The target is thioredoxin from Listeriaceae, possibly a single domain of it.

Target sequence (residues unprefixed): MTSIEIKSLEEFQNHMASEELVYVDFWKDNCPNCKMLDLSFQEFNNSAQAEKVKVLKVKLEEMGENFFFEQDIRQTPTLVLYKGGEELTRLNGFIPPNKIEEILEQNA

Starting antibody Fv (heavy chain H:, light chain L:, each numbered sequentially): VH: QVQLVQSGSELKKPGASVKVSCKASEYDFTVAAFNWVKQAPGQGFEWMGWIDTDDGKPTYAQGFTGRFVFSLDTSVSTAYLQISSLKAEDTATYYCANDPFTGGEYWGQGTTVTVSS VL: DVVMTQTPPSLPVNPGEPASISCRSSQSRLSKYRKNYVHWYLQKPGQSPQLLIYKTSNRASGVPDRFSGSGSGTDFTLKISWVEAEDVGVYFCSQSNGRSTTFGGGTKLEIK

Predicted structure:
């Protein structure tokens, strides 16, 4: 899977303009479950489904609190699935690899 | 199963303070936030705000920015709500709750604070 | 702030009949990159609230399949396909916008 660290609103918007399925991982520093979610994506990357989705890494300390509030992100990590810039679903906290795969299948 | 257990109900006089506790029964405190909710007698719910369990940073709803203080003690998996300078309008049941987005949302049993002279 | 308008405020129902409760949000979306979600709760007499439906349509663990949630945009509905005596209590919806959480005014479900 392609994993991209987002550094600006413009980068975020450019990726959201795609009609492809995109996971966005909203995370922050000092977040144990954020590290656990990274491990879930490492395991998910071994899956055949990993080629069907791009992952954007959006960091609180880089993008700011207002950006997170506008996306209704109050907890980290929050994992959101998008298609064509439209939110399909979201989950808060740690998400195991089989759940990442299941959500992708349900929305493909 | 996680349970949120709150401290017992309290009868207070105007001008006093109260501190309500909310303890998680298991140490799986990976939820990033605890919410505090007020239910006045015969009324619906008011969201008071939340506290971030990662760093203890509180966020207060409008109307709850003065006399209300949220805090944490992570060593005992406990969140606190302190209300100072109690008024009659503070008479209510106060709930702690985690976030519903994980499907594992739990509410405490509630703590009734009665303020009367 | 978002206002949640919940109807009806009182809902007397015969046992075995269906029931429907509506919540309307004053705002459809606060960002083009977020979906509106509504959560539904039941507060039985003398008890704390319990989660019934989260993220509009997902039943919480242990909730019977006679409860269902639906909706999008500004309009959301909780349905009970048949009412049982144990369903008595106050139902309410909630919505968050990242800065606050707003509750509906509640619906008291009673057995006729």
């Amino acid at each position: 899977m392609t994993s991209i660290e987002i550094k600006s609103l413009e980068e975020f918007q450019n990726h959201m303009a795609s009609e492809e399925l995109v996971y966005v991982d909203f995370w922050k520093d000092n977040c144990p479950n954020c590290k656990m979610l990274d491990l879930s994506f490492q395991e998910f990357n071994n899956s055949a489904q990993a080629e069907k989705v791009k992952v954007l890494k959006v960091k609180l300390e880089e993008m700011g609190e207002n950006f997170f509030f506008e996306q209704d992100i109050r907890q980290t990590p929050t994992l959101v699935l998008y298609k064509g810039g439209e939110e399909l679903t979201r989950l808060n906290g740690f998400i195991p690899p089989n759940k990442i795969e299941e959500i992708l299948e349900q929305n493909a | 199963q996680v349970q949120l257990v709150q401290s017992g109900s309290e009868l207070k006089k105007p001008g006093a303070s109260v501190k309500v506790s909310c303890k998680a029964s298991e140490y799986d405190f990976t939820v990033a936030a605890f919410n505090w909710v007020k239910q006045a007698p015969g009324q619906g719910f008011e969201w008071m705000g939340w506290i971030d369990t990662d760093d203890g940073k509180p966020t207060y709803a409008q109307g709850f920015t003065g006399r209300f203080v949220f805090s944490l003690d992570t060593s005992v998996s406990t969140a606190y709500l302190q209300i100072s300078s109690l008024k009659a309008e503070d008479t209510a049941t106060y709930y702690c709750a985690n976030d519903p987005f994980t499907g594992g949302e739990y509410w405490g049993q509630g703590t009734t604070v009665t303020v009367s002279s | 702030d978002v206002v949640m308008t919940q109807t009806p405020p009182s809902l007397p129902v015969n046992p075995g009949e269906p029931a429907s409760i509506s919540c309307r949000s004053s705002q459809s979306r606060l960002s083009k990159y977020r979906k509106n979600y509504v959560h539904w709760y039941l507060q039985k007499p003398g008890q704390s609230p319990q989660l019934l439906i989260y993220k509009t349509s997902n039943r919480a663990s242990g909730v019977p399949d006679r409860f269902s949630g639906s909706g999008s945009g500004t309009d959301f509905t909780l349905k009970i396909s048949w009412v049982e005596a144990e369903d008595v209590g106050v139902y309410f919806c909630s919505q968050s916008n990242g800065r606050s959480t707003t509750f509906g005014g509640g619906t008291k479900l009673e057995i006729k």

All structures and binding effects described here are computed predictions, and none has been measured.

## Design 1

H:Asp52Gly with L:Arg99Ile probably impairs binding severely. H:Asp52, in CDR-H2, forms a salt bridge with target Lys28, whereas glycine only grazes Gln75. In CDR-L3, isoleucine rests against Phe69 just as the arginine does. The pose shifts, and the lost charge pair is the likelier cause. The starting Fv remains the parent sequence, the best so far, on which the next design is built.

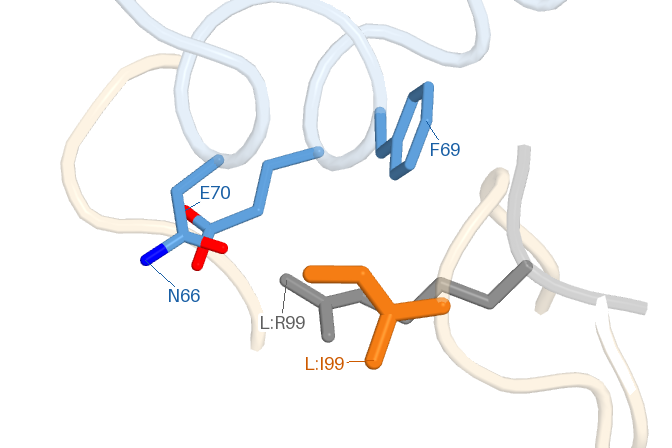
L:Arg99Ile beside Asn66, Phe69 and Glu70, with the old side chain gray, the new one orange and target residues blue. These views use one predicted model apiece and draw its polar contacts as dashes; a bond that most other predictions lack is treated as absent in the text.

## Design 2

With L:Lys32Ile and L:Ser96Pro, predicted engagement of the target intensifies. Before and after, L:32 in CDR-L1 only brushes Gly85, and L:96 in CDR-L3 only brushes Asp72 and Arg74. The gains come in CDR-H2, where H:Asp52 settles against Gln75 and H:Thr53 hydrogen-bonds to it. Proline may stiffen its loop, but the local contacts do not explain the improvement. Both mutations enter the parent sequence.

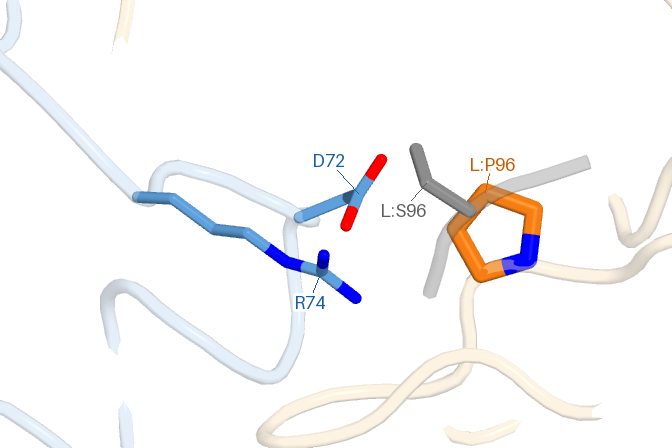
L:Ser96Pro with target Asp72 and Arg74.

## Design 3

With L:Pro96Gln and L:Thr101Gln in place, the binder is predicted to fall far short of the parent sequence. L:Gln96 gains a hydrogen bond to Asp72, but L:Gln101 loses the one threonine makes to Arg74, and CDR-H2 loosens around Gln75. The new bond apparently cannot make up for these losses, and neither mutation is kept.

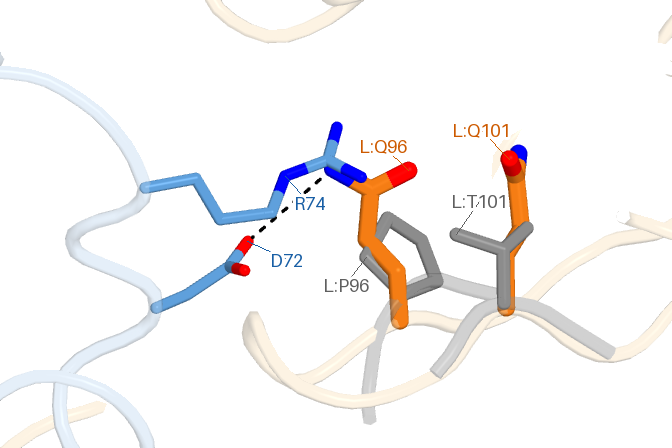
L:Pro96Gln and L:Thr101Gln with target Asp72 and Arg74.

## Design 4

When you put L:Arg99Lys and L:Thr101Asp into the binder, predicted affinity falls. Aspartate turns the hydrogen bond with Arg74 into a salt bridge, a sensible match of charges. Lysine still lies against Phe69 but lacks the salt bridge that L:Arg99 makes to Glu65 in the parent sequence, and L:Arg34 loses its own to Asp72. Those losses may outweigh the gain, and the pair is dropped.

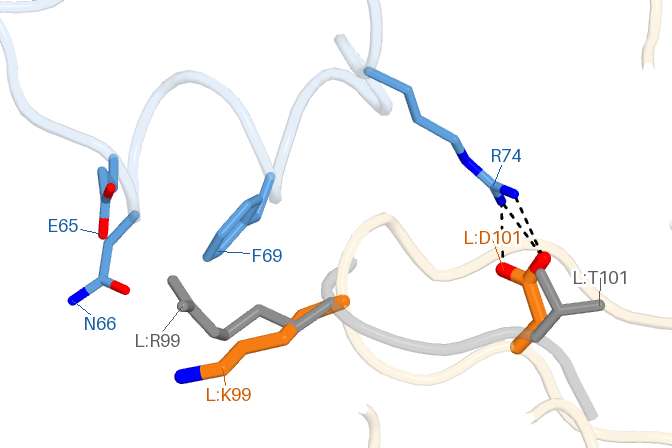
L:Arg99Lys and L:Thr101Asp with target Glu65, Asn66, Phe69 and Arg74.

## Design 5

The computed effect of H:Ala32Ser, H:Asp99Gln and L:Tyr33Ser is strongly unfavorable. The complex cannot be placed reliably, so only the old contacts can guide us. H:Ala32 skims Gln75 and Asn92, H:Asp99 bonds to Asn92 through its backbone, and L:Tyr33 covers Phe12, Met16 and Gly85. Serine is too small to cover that hydrophobic patch, which makes it a suspect, though the mutations cannot be separated. All are discarded.

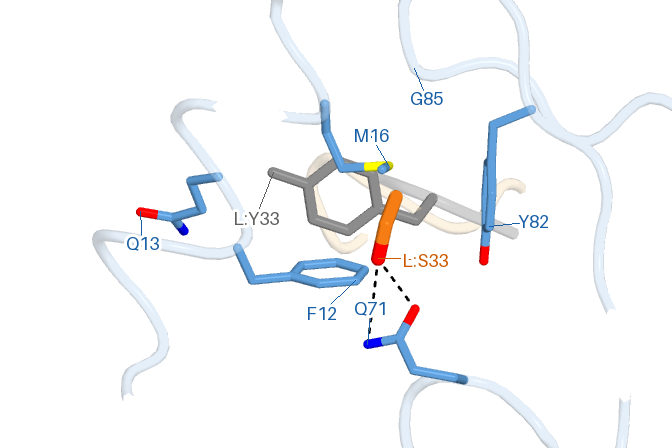
L:Tyr33Ser with target Phe12, Met16, Gln71, Tyr82 and Gly85.

## Design 6

Try L:Gly98Tyr with L:Thr101Trp, and modelled binding drops steeply. Where glycine makes only glancing contact, tyrosine lies across Phe69, Asp72, Ile73 and Arg74. Tryptophan, however, gives up the hydrogen bond to Arg74 and finds no stable partner. H:Trp50 leaves Phe69 and H:Asp52 loses its salt bridge to Lys28, suggesting that the added bulk in CDR-L3 displaces the heavy chain. The parent sequence stands.

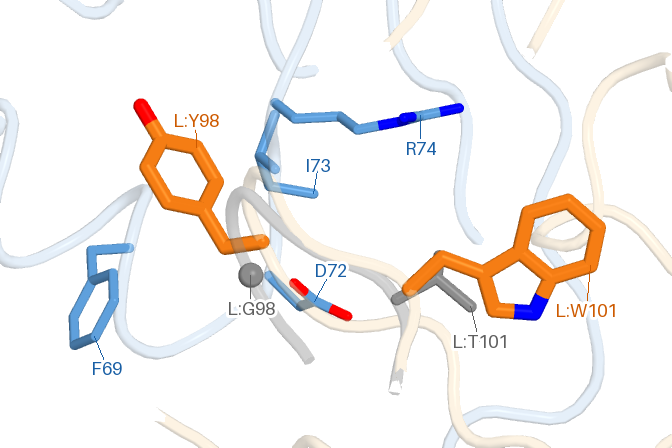
L:Gly98Tyr and L:Thr101Trp with target Phe69, Asp72, Ile73 and Arg74, the old binder overlaid on the new pose.

## Design 7

H:Thr30Ser, H:Ala32Leu and L:Ser100Lys together probably make little difference to binding. In CDR-H1, serine keeps threonine's backbone bond to Gln75 but lets go of Asn33, and leucine, like alanine, hardly reaches Gln75. L:100 bonds to Arg74 through its backbone with either side chain. Main-chain contacts often survive substitution, which may explain the tolerance. None of these is carried forward.

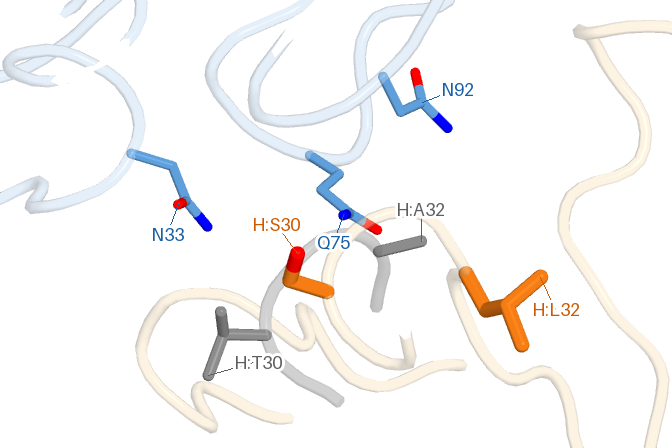
H:Thr30Ser and H:Ala32Leu with target Asn33, Gln75 and Asn92.

## Design 8

With H:Asp99Trp and L:Ile32Leu, predicted engagement wanes sharply. Leucine skims Gly85 as isoleucine does. In CDR-H3, tryptophan loses the aspartate's backbone bond to Asn92 and offers only a faint touch on Gln75, while H:Asp52 and H:Thr53 lose contacts with that glutamine. Considering design 5 too, H:Asp99 may help shape its loop. Both mutations are set aside.

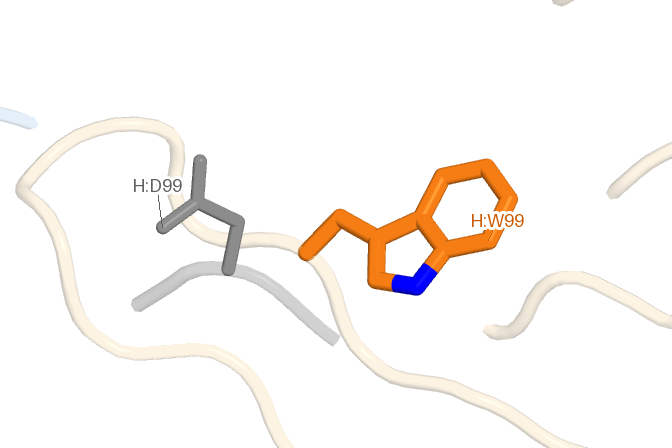
H:Asp99Trp, with no target residue near enough to be drawn.

## Design 9

Carrying H:Thr53Ile and L:Tyr33Val, the binder is expected to underperform the parent sequence. Isoleucine has no hydroxyl to offer Gln75, and the backbone bond to that residue disappears too. Valine still contacts Phe12 and Met16, with Tyr82 replacing Gly85, so the hydrophobic patch stays at least partly covered. Either the lost polar bonds or the smaller cover could be responsible, and neither mutation is kept.

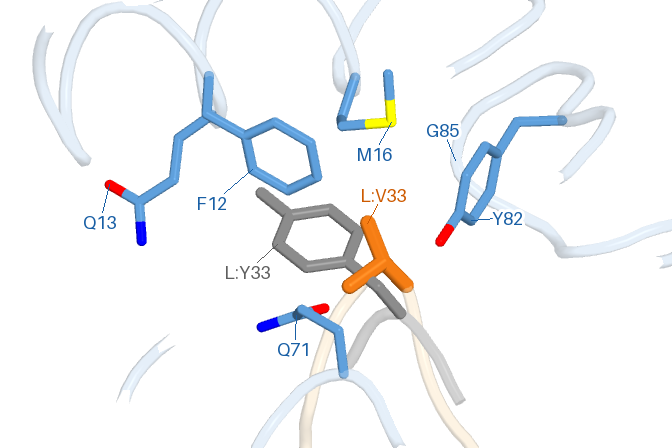
L:Tyr33Val with target Phe12, Met16, Gln71, Tyr82 and Gly85.

## Design 10

Put in H:Asp54Met, L:Arg34Tyr and L:Lys55Gln, and predicted affinity falls a long way. Methionine lies against Cys31 as the aspartate does, and L:55 stays marginal near Arg90. L:Tyr34 keeps arginine's packing against Gln71 and Asp72 but reduces the Asp72 salt bridge to a hydrogen bond. Removing the positive charge near Arg90 should ease repulsion, yet no net benefit shows, and H:Asp52 also loses Lys28. The parent sequence is unchanged.

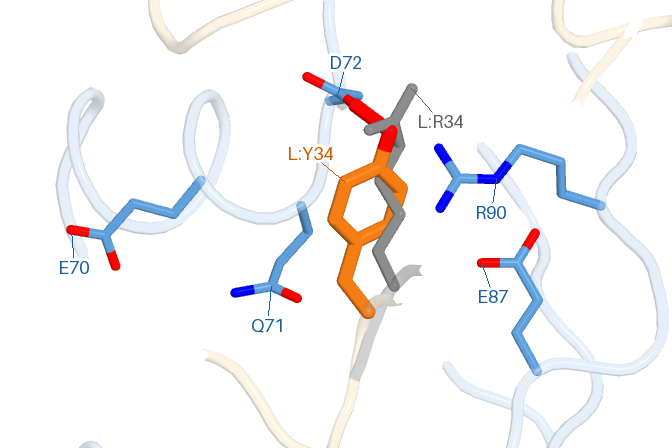
L:Arg34Tyr with target Glu70, Gln71, Asp72, Glu87 and Arg90.

## Design 11

The predicted effect of H:Val31Asn, H:Ala33Val and H:Asp54Gly is unfavorable. Asparagine improves on valine's faint contacts, meeting Asn33 and hydrogen-bonding to Gln75 and the Thr76 backbone. But H:Val33 swaps alanine's backbone bond to Gln75 for simple packing, and glycine abandons Cys31. H:Asp52 and H:Thr53 lose Gln75 contacts as well, so disruption around that residue may mask a useful asparagine. The set is dropped.

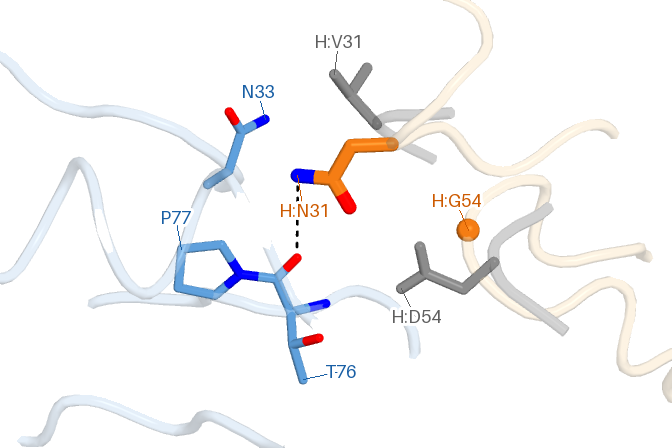
H:Val31Asn and H:Asp54Gly with target Asn33, Thr76 and Pro77, the old binder overlaid on the new pose.

## Design 12

Try H:Phe101Asn with L:Thr101Asp, and binding rises in the model. The CDR-H3 phenylalanine has no lasting contact in the parent sequence, whereas asparagine fits against Leu91 and Asn92 and hydrogen-bonds to the Asn92 backbone. A small amide seems well suited to this exposed stretch of strand. L:Asp101 again converts the Arg74 hydrogen bond into a salt bridge, this time with L:Arg99 retained. Both mutations join the parent sequence.

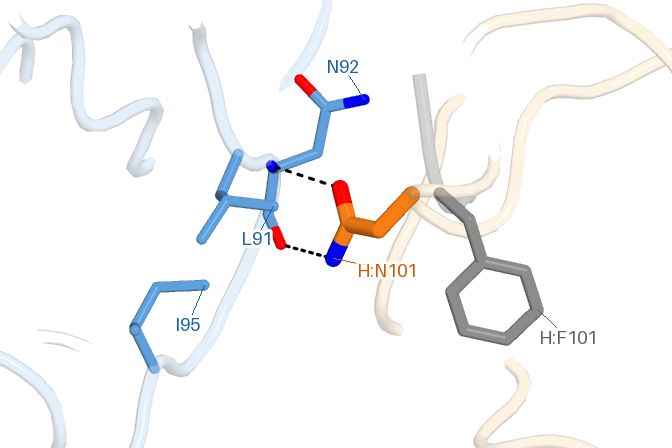
H:Phe101Asn with target Leu91, Asn92 and Ile95.

## Design 13

H:Asp52Tyr, L:Tyr33Gly and L:Tyr37Leu probably weaken binding greatly. H:Tyr52 leans on Arg74 and Gln75, but forfeits the aspartate's salt bridge to Lys28 and its hydrogen bonds to Gln75 and Thr76. Glycine uncovers Phe12 and Met16, while L:37 remains at the fringe of Asp72. A polar anchor and a hydrophobic one vanish together, and either could account for the decline. Nothing is carried forward.

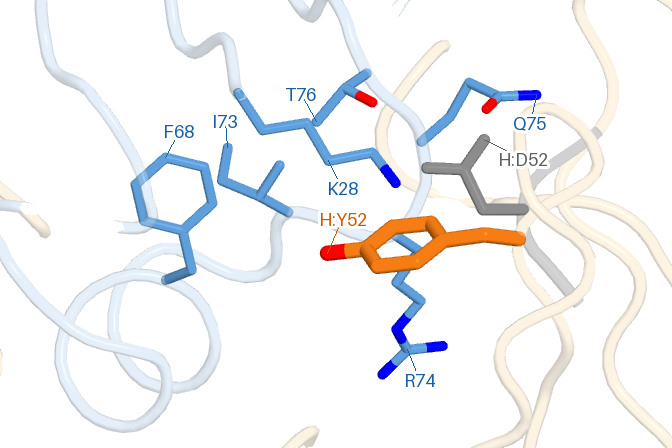
H:Asp52Tyr with target Lys28, Ile73, Arg74, Gln75 and Thr76.

## Design 14

With H:Val31Asn, H:Phe34Met and L:Ile32Pro, predicted engagement strengthens. In this parent sequence, H:Val31 contacts Asn92 and bonds to Gly93 through its main chain. Asparagine instead sits against Gly93 and uses its amide to link Asn33 with the Phe94 backbone. H:34 has no steady contact either way, and L:32 stays peripheral near Gly85. The asparagine is the most visible explanation, although design 11 shows that its presence guarantees nothing. All three enter the parent sequence.

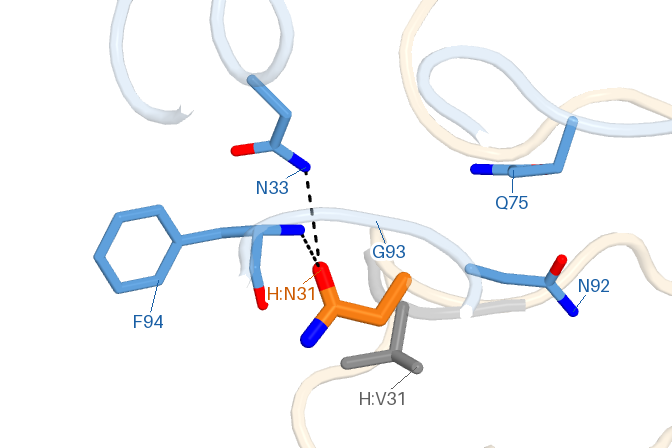
H:Val31Asn with target Asn33, Gln75, Asn92, Gly93 and Phe94.

## Design 15

With H:Asp55Glu and L:Arg34Phe in place, the binder is predicted to trail the parent sequence badly. Glutamate preserves the aspartate's packing and salt bridge with Lys28. Phenylalanine keeps Gln71 but loses Asp72 altogether, and H:Ala33 and H:Trp50 lose contacts with Arg74. As in design 10, a neutral ring seems a poor substitute for arginine beside this acidic residue. Neither mutation is kept.

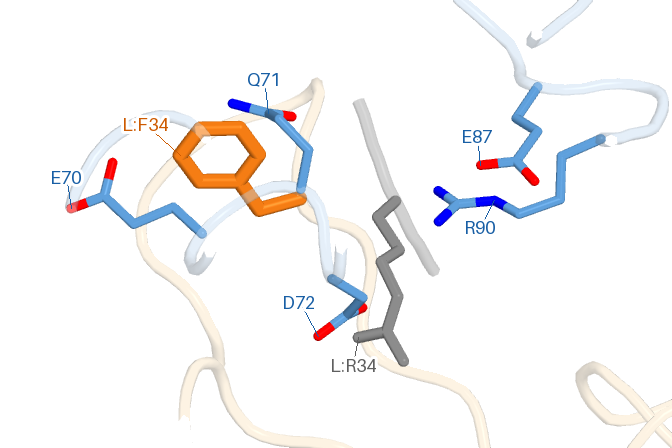
L:Arg34Phe with target Glu70, Gln71, Asp72, Glu87 and Arg90.

## Design 16

When you introduce H:Asn101Phe and L:Leu30Lys, expected affinity falls. The restored phenylalanine again finds no steady partner, giving up asparagine's contacts with Leu91 and Asn92, and several heavy-chain contacts with Arg74 go too. Lysine loses only leucine's slight touch on Glu70. This supports a contribution from H:Asn101 in design 12, without isolating it. The parent sequence stands.

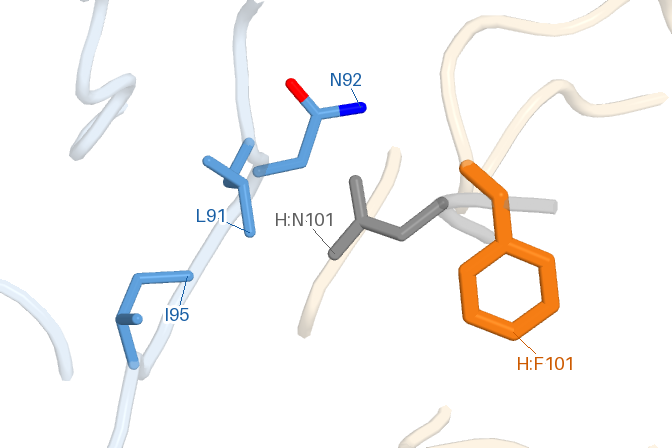
H:Asn101Phe with target Leu91, Asn92 and Ile95.

## Design 17

The computed effect of H:Ile51Thr with H:Asp54Tyr is highly unfavorable. H:51 scarcely reaches Gln75 in either form. Tyrosine lies against Pro32 and Asn33 but loses the hydrogen bond that aspartate now makes to the Asn33 backbone, and H:Thr30 loses its backbone bond to Asn33 too. The ring may crowd this edge of the site, though H:Thr51 could also disturb the loop. Both are discarded.

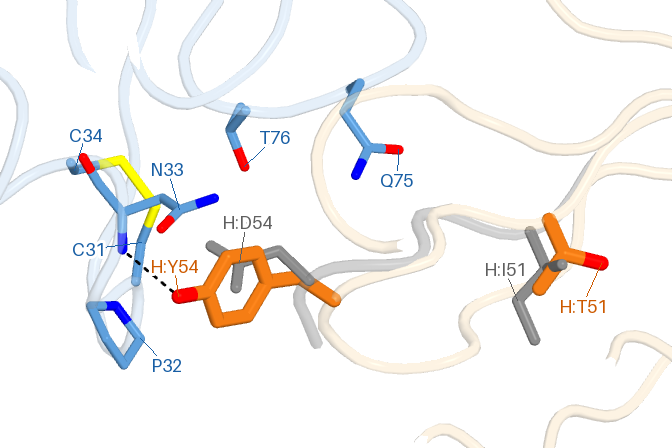
H:Asp54Tyr and H:Ile51Thr with target Cys31, Pro32, Asn33, Gln75 and Thr76.

## Design 18

Try H:Asp54Ser with L:Arg34Lys, and modelled binding holds about steady. Serine trades the aspartate's Asn33 contacts for a hydrogen bond to Thr76, and H:Asp52 gains one to Gln75. Lysine only grazes Gln71, Asp72, Glu87 and Arg90, so the Asp72 salt bridge appears dispensable here. What sets lysine apart from the aromatic replacements may be its charge or its flexibility. The parent sequence is retained.

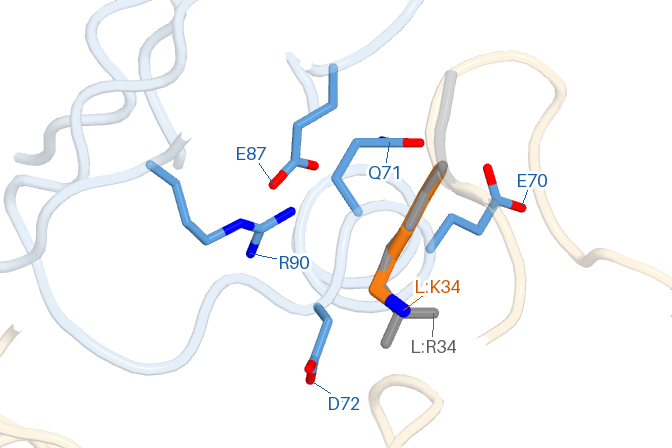
L:Arg34Lys with target Glu70, Gln71, Asp72, Glu87 and Arg90.

## What the predictions favor

Design 14 is the best overall, with a confidently modelled interface and predicted binding far better than the starting Fv. It differs from the start by H:Val31Asn, H:Phe34Met, H:Phe101Asn, L:Lys32Pro, L:Ser96Pro and L:Thr101Asp.

Its sequence: VH: QVQLVQSGSELKKPGASVKVSCKASEYDFTNAAMNWVKQAPGQGFEWMGWIDTDDGKPTYAQGFTGRFVFSLDTSVSTAYLQISSLKAEDTATYYCANDPNTGGEYWGQGTTVTVSS VL: DVVMTQTPPSLPVNPGEPASISCRSSQSRLSPYRKNYVHWYLQKPGQSPQLLIYKTSNRASGVPDRFSGSGSGTDFTLKISWVEAEDVGVYFCSQPNGRSDTFGGGTKLEIK

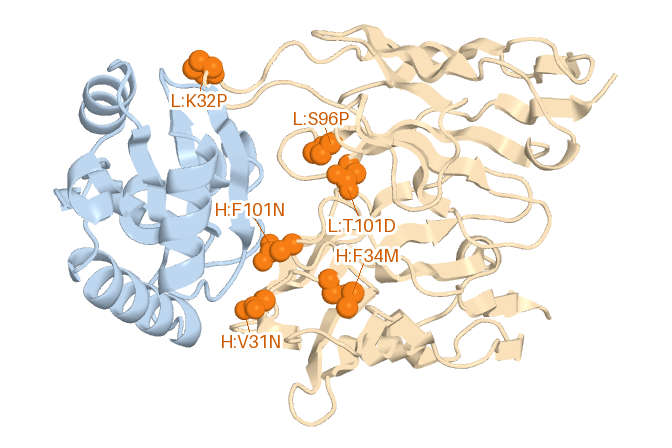
The whole final complex, target pale blue and binder pale orange, with side chains that differ from the start as orange spheres.

Every design changes several residues at once, so these preferences are inferences. The predictions favor a largely polar grip centered on target Arg74 and Gln75. L:Asp101, H:Asn35 and H:Trp50 hold the arginine, while H:Thr30, H:Ala33, H:Asp52 and H:Thr53 surround the glutamine. Lys28 is best met by acidic side chains at H:52 and H:55. Asparagines at H:31 and H:101 suit Asn33 and the exposed backbone from Asn92 to Phe94, and H:54 does best small and polar, as aspartate or serine.

On the light chain, the models prefer tyrosine at L:33 over Phe12 and Met16, arginine at L:99 against Phe69, and a flexible positive side chain at L:34 near Asp72. The prolines at L:32 and L:96 make little contact and may serve loop shape.

The predictions argue against shrinking L:Tyr33, replacing H:Asp52 or H:Asp99, and putting aromatic rings at L:34, H:54 or position 101 of either chain. Here, extra packing tends not to pay when it costs the hydrogen bonds and charge pairs already in place.